# Nanobody substitutions against Hit family protein 1

The target is Hit family protein 1 from Penicillium.

Target sequence: MPLTPGHVLVAPRRHYEMLGDMGVQAGQEMGKWLPIISRVVTKTIFGEDPDRHWNVVQNNGARAAQVVPHVHFHIIPRPQTEGVHKPGFAMFGRGQRSELDDDEGEELSRAMRAELVQEIKRIHREEGIDLSADLVDRGKL

Starting nanobody, numbered sequentially along the chain: QVQLVESGGGLVQAGGSLRLSCAASGSLSNAIRAGWYRQAPGKQRELVAAILGKNFRIYADSVKGRFTLSRDNAKNTVYLQMNSLKPEDTAVYYCNVLISGDYWGQGTQVTVSS

Predicted starting complex, target first:
């Protein structure tokens, strides 16, 4: 089932089946990137609207709806749509399910990469942390 | 570089209608997001309506059922049909398009009198 434009997956480079299998260092790295990617995704989708809503979802085990046996964090933009009244993992509006075609998908990825570059610069300027070397490793966003 | 020109704003009585147009200087067929934001005095800018990708439309709760967003790719134009206007819809309305860059119009005033 297609989710939203801007739905991204964030996963550690190493294989961990569940969140509890990650060591402290891997957890720290994931914790660093989840807010960064969240800001990039939501800024790309919502632009200058400060009322940005999204989910970060990570499932552990089949009873918790883990389908693939790897740690994945879903970042899911949640724009306001007609008829969406229940919380949870619901998709864009009832009956509205869309997939980007290849050209739209490439444009979205390009916009996200450009926004990521700007966010890394902002972090360096405002937080004093230089993540530009890590950007090369994240070029598959 | 894409330039955006809004038109169609003005003064209207509550219950009335206006149609905003945003003409782009280039193709909108590959736009990631195209739509309208508004900003009332003393308030933050807010998303009113947008098309994500080809045809996925989102609307602010406050305008659902009253406003309709459409796009004519042949004319490189985005339209916002505003029906059943209320005084709280009074704002400057801005066209916004995200494509290779993030582009904004200069804004058009909509004033809804009671």
């Amino acid at each position: 089932m297609p989710l939203t434009p801007g739905h991204v997956l964030v996963a550690p480079r190493r294989h961990y089946e569940m969140l509890g299998d990650m060591g402290v260092q891997a957890g720290q790295e994931m914790g660093k990137w989840l807010p960064i990617i969240s800001r990039v995704v939501t800024k790309t989708i919502f632009g200058e609207d400060p009322d940005r809503h999204w989910n970060v979802v990570q499932n552990n085990g089949a009873r918790a709806a883990q389908v693939v046996p790897h740690v994945h964090f879903h970042i899911i933009p949640r724009p306001q749509t007609e008829g969406v009244h229940k919380p949870g993992f619901a998709m864009f509006g009832r009956g509205q399910r869309s997939e980007l075609d290849d050209d739209e998908g490439e444009e979205l990825s390009r916009a996200m990469r450009a926004e990521l570059v700007q966010e890394i610069k902002r972090i360096h300027r405002e937080e004093g942390i230089d993540l530009s070397a890590d950007l090369v490793d994240r070029g598959k966003l | 570089q894409v330039q955006l020109v809004e038109s169609g704003g003005g003064l209207v009585q509550a219950g009335g209608s206006l149609r905003l147009s945003c003409a782009a200087s280039g193709s909108l067929s590959n736009a990631i997001r195209a739509g309208w934001y508004r900003q009332a005095p003393g308030k933050q800018r807010e998303l009113v309506a947008a098309i994500l990708g080809k045809n996925f439309r989102i609307y602010a709760d406050s305008v659902k059922g009253r406003f309709t967003l459409s796009r004519d790719n042949a004319k490189n134009t985005v339209y916002l049909q505003m029906n059943s206007l209320k005084p709280e819809d009074t704002a400057v309305y801005y066209c916004n398009v995200l494509i290779s860059g993030d582009y904004w119009g200069q804004g058009t005033q909509v004033t809804v009198s009671s």

All structures and binding effects here are model predictions, and experiments might show something different.

## 1. L52D and G53A

In the binder's CDR2, L52 rested against target P5, and G53 grazed target L100 and E104. After these substitutions, the binder was predicted to hold on far more loosely than the starting design. No reliable pose emerged. Aspartate may have been too polar beside the proline ring, or alanine may have strained the loop.

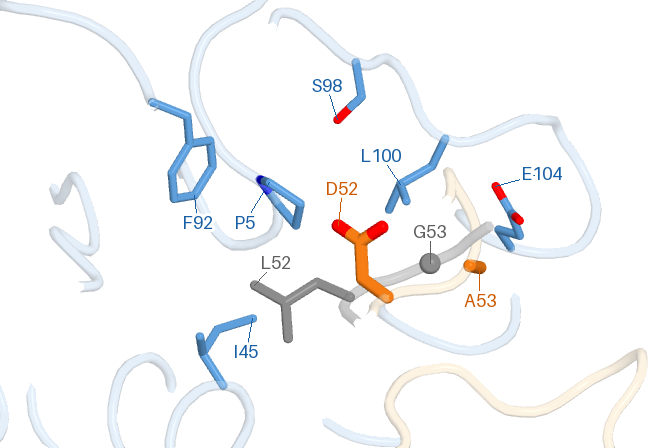
L52D and G53A overlaid on the earlier pose near target P5, L100 and E104, with old side chains gray, new ones orange and target residues blue. The close-ups each come from a single predicted structure, whose polar contacts are dashed; the text goes by what most predictions agree on, which may be fewer bonds.

## 2. R57Y and I58M

Also in CDR2, R57 only brushed target T81, while I58 lay against target P79 and Q80. This pair tightened the predicted hold and was carried forward.

Y57 made light contact with target Q80 and T81, and M58 met target F46 and P79. Flexible methionine plausibly suited this nonpolar patch, though its effect was not separated from tyrosine's. The gain came despite binder R33 losing its hydrogen bond to the target I45 backbone.

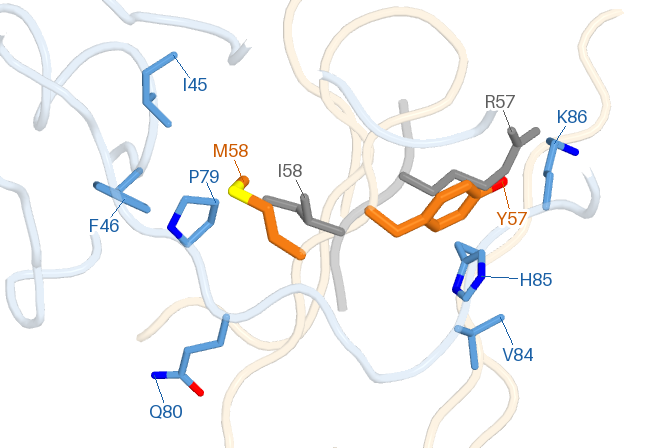
R57Y and I58M near target I45, F46, P79 and Q80.

## 3. F56Y and I99P

Binder F56 sat against target P5, P79 and T81, and I99 in CDR3 skimmed target E107. In the model, these substitutions seemed strongly unfavorable to binding and were dropped.

Y56 kept only P5, P99 had no lasting contact, and binder M58 came away from target F46. The added hydroxyl may have fitted poorly among the prolines, or P99 may have distorted CDR3.

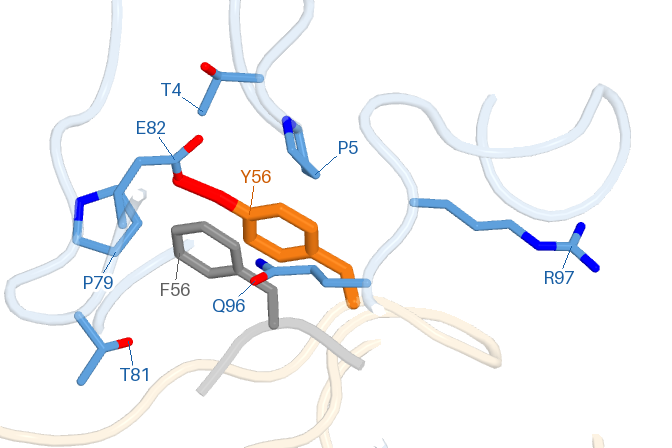
F56Y near target P5, P79 and T81.

## 4. F56K and S100A

This variant again replaced the ring lying on target P5, P79 and T81, along with CDR3's S100, which grazed target E107. The binder was predicted to hold on more loosely than the best design so far.

K56 retained P5 and hydrogen-bonded to the target L3 backbone, while A100 still grazed E107. Binder R45 gained a salt bridge to target E48, but binder L47 lost its backbone hydrogen bond to target D49. The new polar contacts apparently did not make up for what was lost.

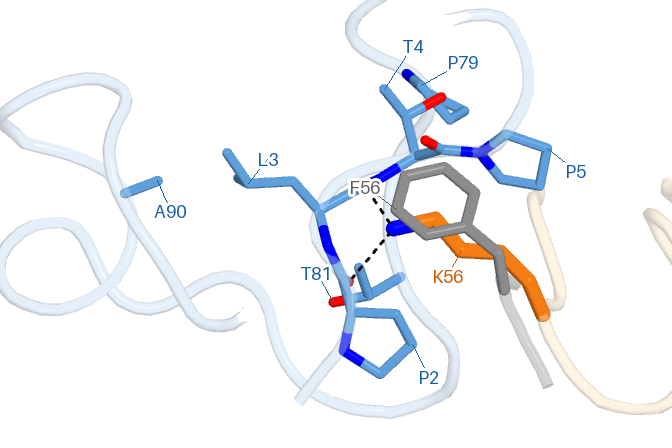
F56K near target L3, P5, P79 and T81.

## 5. F56M and Y57I

Here the binder's F56, on target P5, P79 and T81, changed together with Y57, at the edge of target Q80 and T81. The predicted hold stayed about as it was, and neither substitution was kept.

M56 spread over target T4, P5, T81 and E99, and I57 formed a backbone-to-backbone hydrogen bond with target E82. These contacts may have offset the loss of the ring and of the bond from binder L47 to target D49.

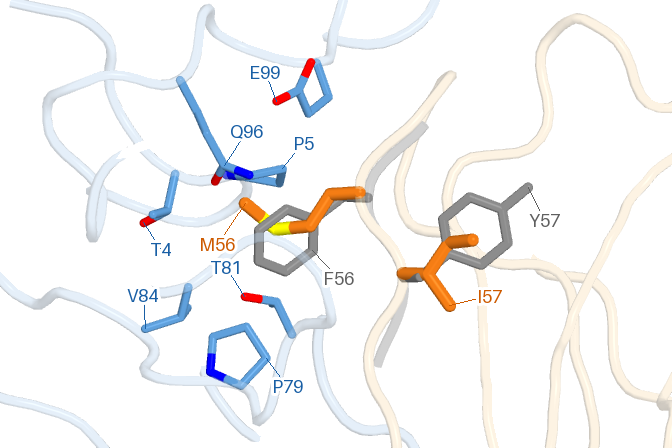
F56M and Y57I near target T4, P5, T81 and E99.

## 6. L52I and N55K

Binder L52 now touched target P5 and I45, and N55 brushed target E99. These substitutions seemed inconsequential for predicted binding, so the best design so far stood.

I52 kept P5, K55 found no steady partner, and binder K54 gained a salt bridge to target E104. Isoleucine probably preserved enough nonpolar contact at position 52.

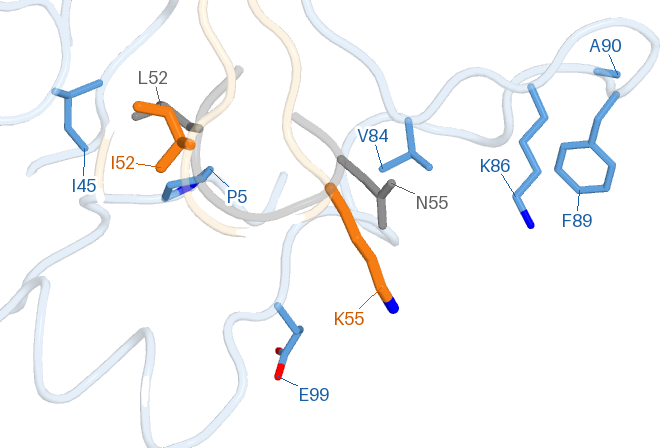
L52I and N55K near target P5, I45 and E99.

## 7. K54H and L98I

Binder K54 formed a salt bridge with target D101 and lay along target E104, while L98 in CDR3 lightly touched target T44 and A111. With both replaced, the binder was predicted to hold on far more loosely, and the variant was dropped.

The model found no trustworthy pose. Histidine is shorter than lysine and mostly neutral, so it probably could not sustain the salt bridge, although L98I may also have contributed.

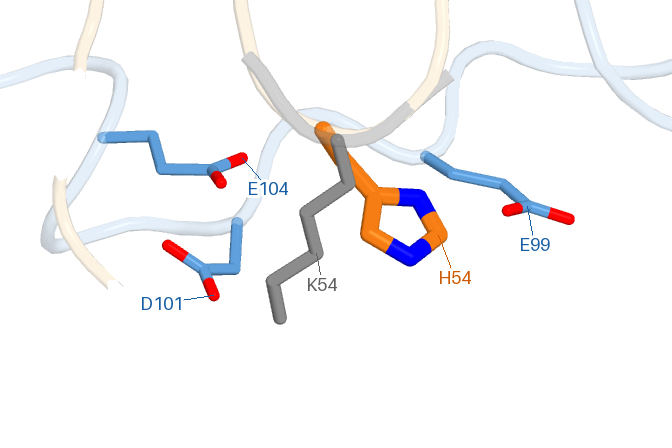
K54H overlaid on the earlier pose near target E99, D101 and E104.

## 8. R33L and Y57N

In CDR1, R33 donated a hydrogen bond to the target T44 backbone, and binder Y57 skimmed target Q80 and T81. The pair left the predicted hold looser than that of the best design so far.

The binder adopted a different pose, with L33 against target K121 and N57 lacking steady contact. Leucine's side chain cannot donate a hydrogen bond, so an anchor for the original pose may have gone.

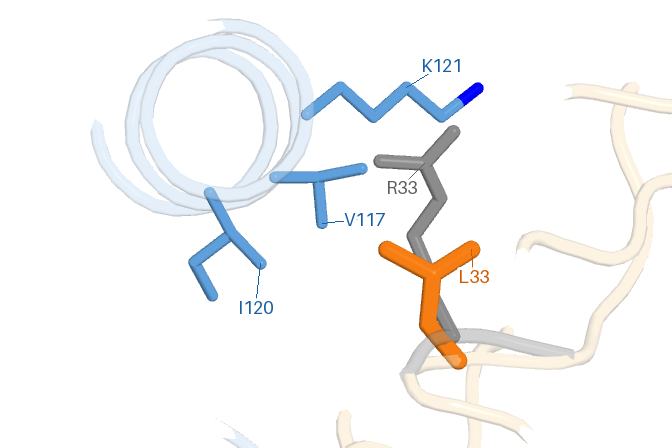
R33L near target V117, I120 and K121, with the old binder overlaid on the new pose.

## 9. F56I and S100E

Binder F56 covered target P5, P79 and T81, and S100 sat just within reach of target E107. In the prediction, these replacements seemed unfavorable to binding and were not kept.

I56 touched target P5 and E99, E100 had no steady contact, and binder L47 again lost its bond to target D49. Branched isoleucine may have covered the patch less well than a ring, and glutamate may have been repelled by E107.

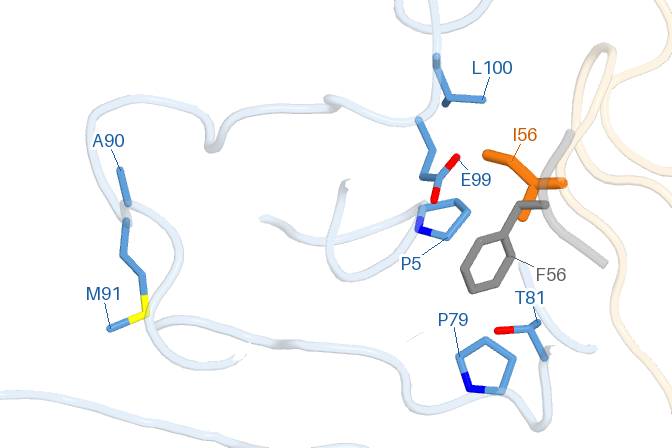
F56I near target P5, P79, T81 and E99.

## 10. R33H and N55H

Histidines replaced binder R33, bonded to the target T44 backbone, and N55, which grazed target E99. The binder was then predicted to hold on far more loosely than the best design so far.

No dependable pose was found. Histidine may have been too short to reach T44, though the two substitutions were not tested apart.

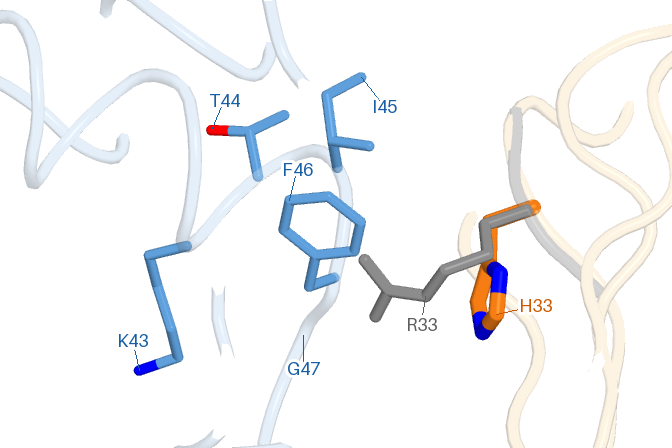
R33H overlaid on the earlier pose near target T44, I45 and F46.

## 11. L98T and S100T

Both CDR3 residues were peripheral, L98 brushing target T44 and A111, and S100 brushing target E107. The threonines left the computed hold much looser and were discarded.

There was no reliable pose, which such light contacts do not explain. Perhaps L98 supported the shape of the binder's own loop.

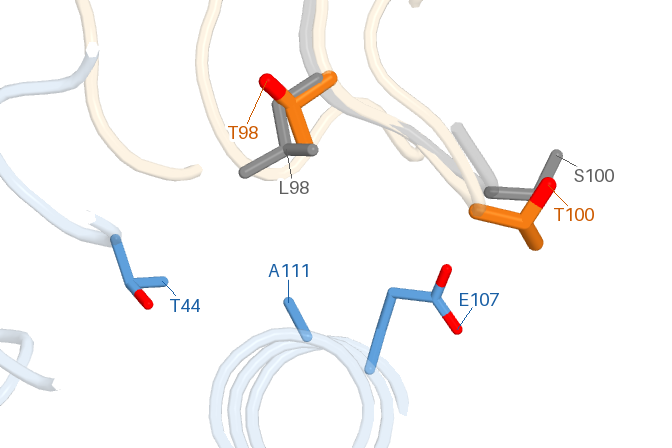
L98T and S100T overlaid on the earlier pose near target T44, E107 and A111.

## 12. L52F and Y57V

Binder L52 nestled against target P5 and I45, and Y57 lightly met target Q80 and T81. This pair seemed highly unfavorable to predicted binding and was dropped.

The model could not place the binder convincingly. Since isoleucine had been tolerated at both positions, crowding by phenylalanine at 52 was a plausible cause, though valine at 57 could not be excluded.

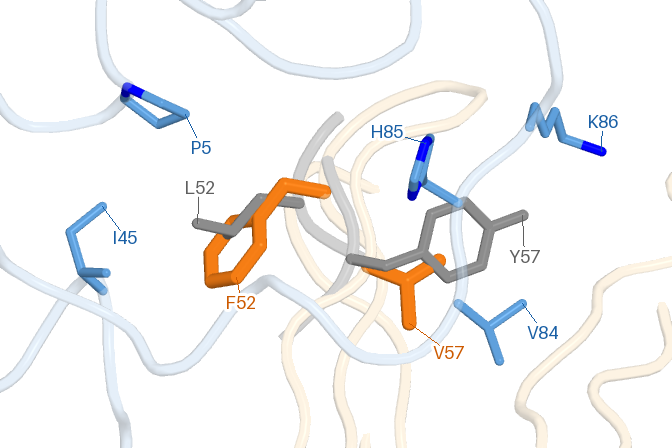
L52F and Y57V overlaid on the earlier pose near target P5, I45 and H85.

## 13. I32V and L52V

I32 in CDR1 lay on the target helix at E107 and L108, and binder L52 contacted target P5 and I45. After these substitutions, the binder was predicted to hold on more tightly, and this became the best design so far.

V32 kept its contacts and added target A111, while V52 retained P5. Binder M58 now reached target I45, and binder Y59 settled against target T81 with a backbone-to-backbone hydrogen bond. The smaller side chains may together have let the binder sit closer.

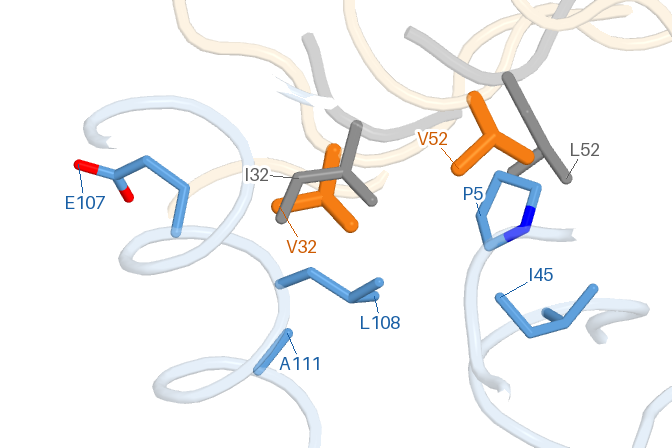
I32V and L52V near target P5, I45, E107, L108 and A111.

## 14. R33Y and Y59N

Binder R33 still bonded to the target T44 backbone. Y59 lay against target T81 and G83 and shared a backbone hydrogen bond with T81. Replacing both left the predicted hold far looser than that of the best design so far.

No credible pose resulted. Tyrosine probably could not mimic arginine's bonding geometry, and asparagine offered less surface than the ring at 59.

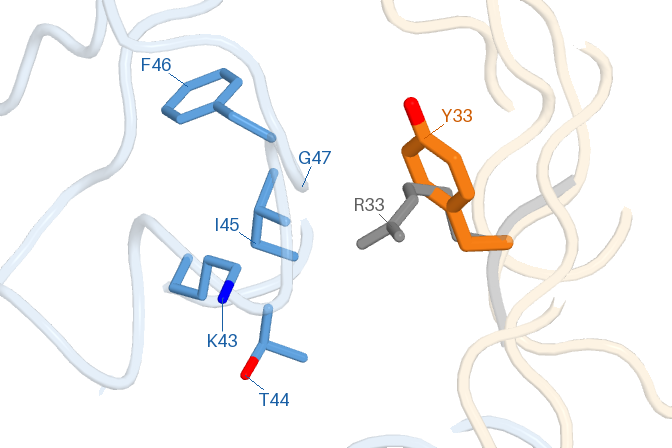
R33Y overlaid on the earlier pose near target T44, I45 and F46.

## 15. R33K and L98F

This variant changed binder R33, the donor to the target T44 backbone, and L98, which skimmed target T44 and A111. In the model, the pair seemed severely unfavorable to binding and was not kept.

Again the pose was unresolved. Positive charge alone may not have sufficed at 33, but the bulkier residue at 98 could equally have been responsible.

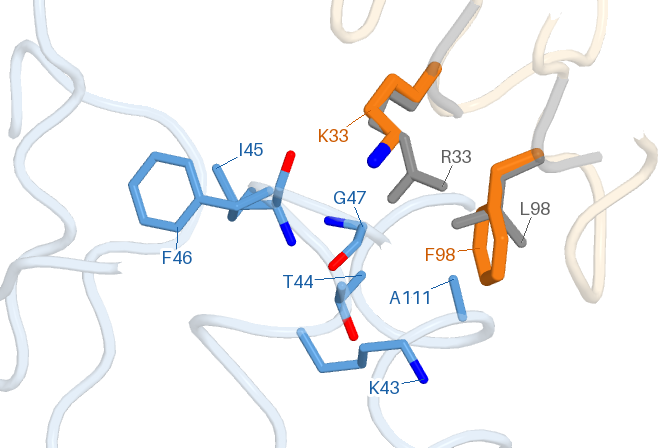
R33K and L98F overlaid on the earlier pose near target T44, I45 and A111.

## 16. Y57F and L98D

Binder Y57 now rested on target G83 and H85, with a backbone hydrogen bond to G83, while L98 grazed target T44 and A111. After these substitutions, the binder was predicted to hold on far more loosely than the best design so far.

F57 only brushed target Q80, T81 and E82, D98 just reached A111, and binder K54 lost its contacts with target D101 and E104. A negative charge near the acidic helix may have shifted the binder, though the missing hydroxyl could also have mattered.

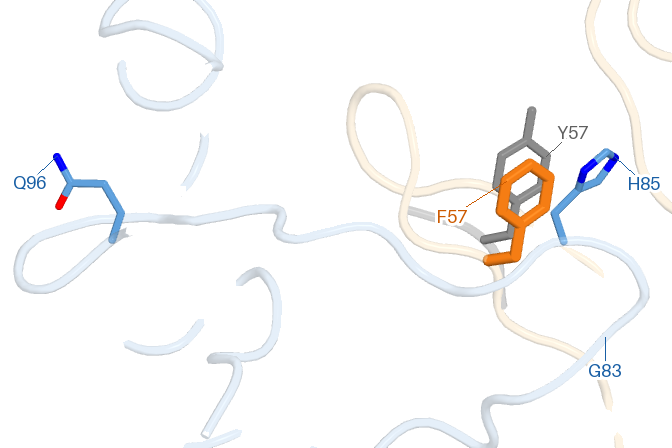
Y57F near target G83, H85 and Q96.

## What the predictions favor

Variant 13 was the best overall, carrying I32V, L52V, R57Y and I58M. Its predicted binding was far better than the starting design's, with moderate confidence in the interface.

Final sequence: QVQLVESGGGLVQAGGSLRLSCAASGSLSNAVRAGWYRQAPGKQRELVAAIVGKNFYMYADSVKGRFTLSRDNAKNTVYLQMNSLKPEDTAVYYCNVLISGDYWGQGTQVTVSS

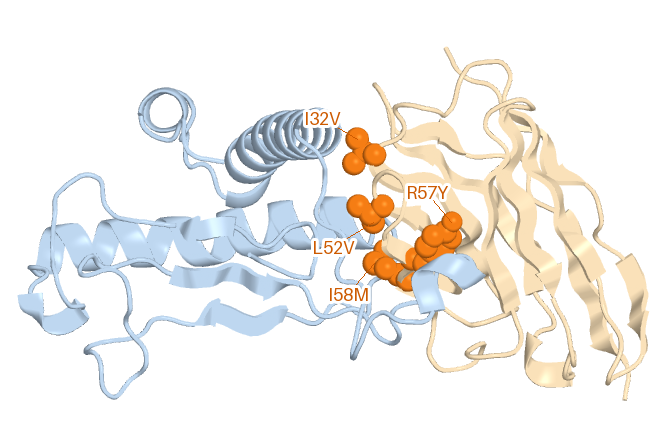
The final complex, with the target pale blue, the binder pale orange and side chains that differ from the start as orange spheres.

The predictions favored compact aliphatic side chains at binder 32, against target E107, L108 and A111, and at 52, against target P5. They favored methionine at 58 for target I45, F46 and P79, and phenylalanine at 56 for the patch around P5 and P79, with methionine a possible alternative. Binder Y57 and Y59 lined the target loop from T81 to H85, pairing with its backbone.

The favored polar anchors were binder R33, bonded to the target T44 backbone, and K54, paired with target D101. In the framework, Y37, L47 and D61 added hydrogen bonds to target F46, D49 and the Q80–T81 stretch, respectively.

The predictions argued against replacing binder R33, K54 or L98, against acidic or aromatic residues at 52, and against tyrosine, lysine or isoleucine at 56. Because every substitution came with a partner, these position-by-position preferences remain inferences.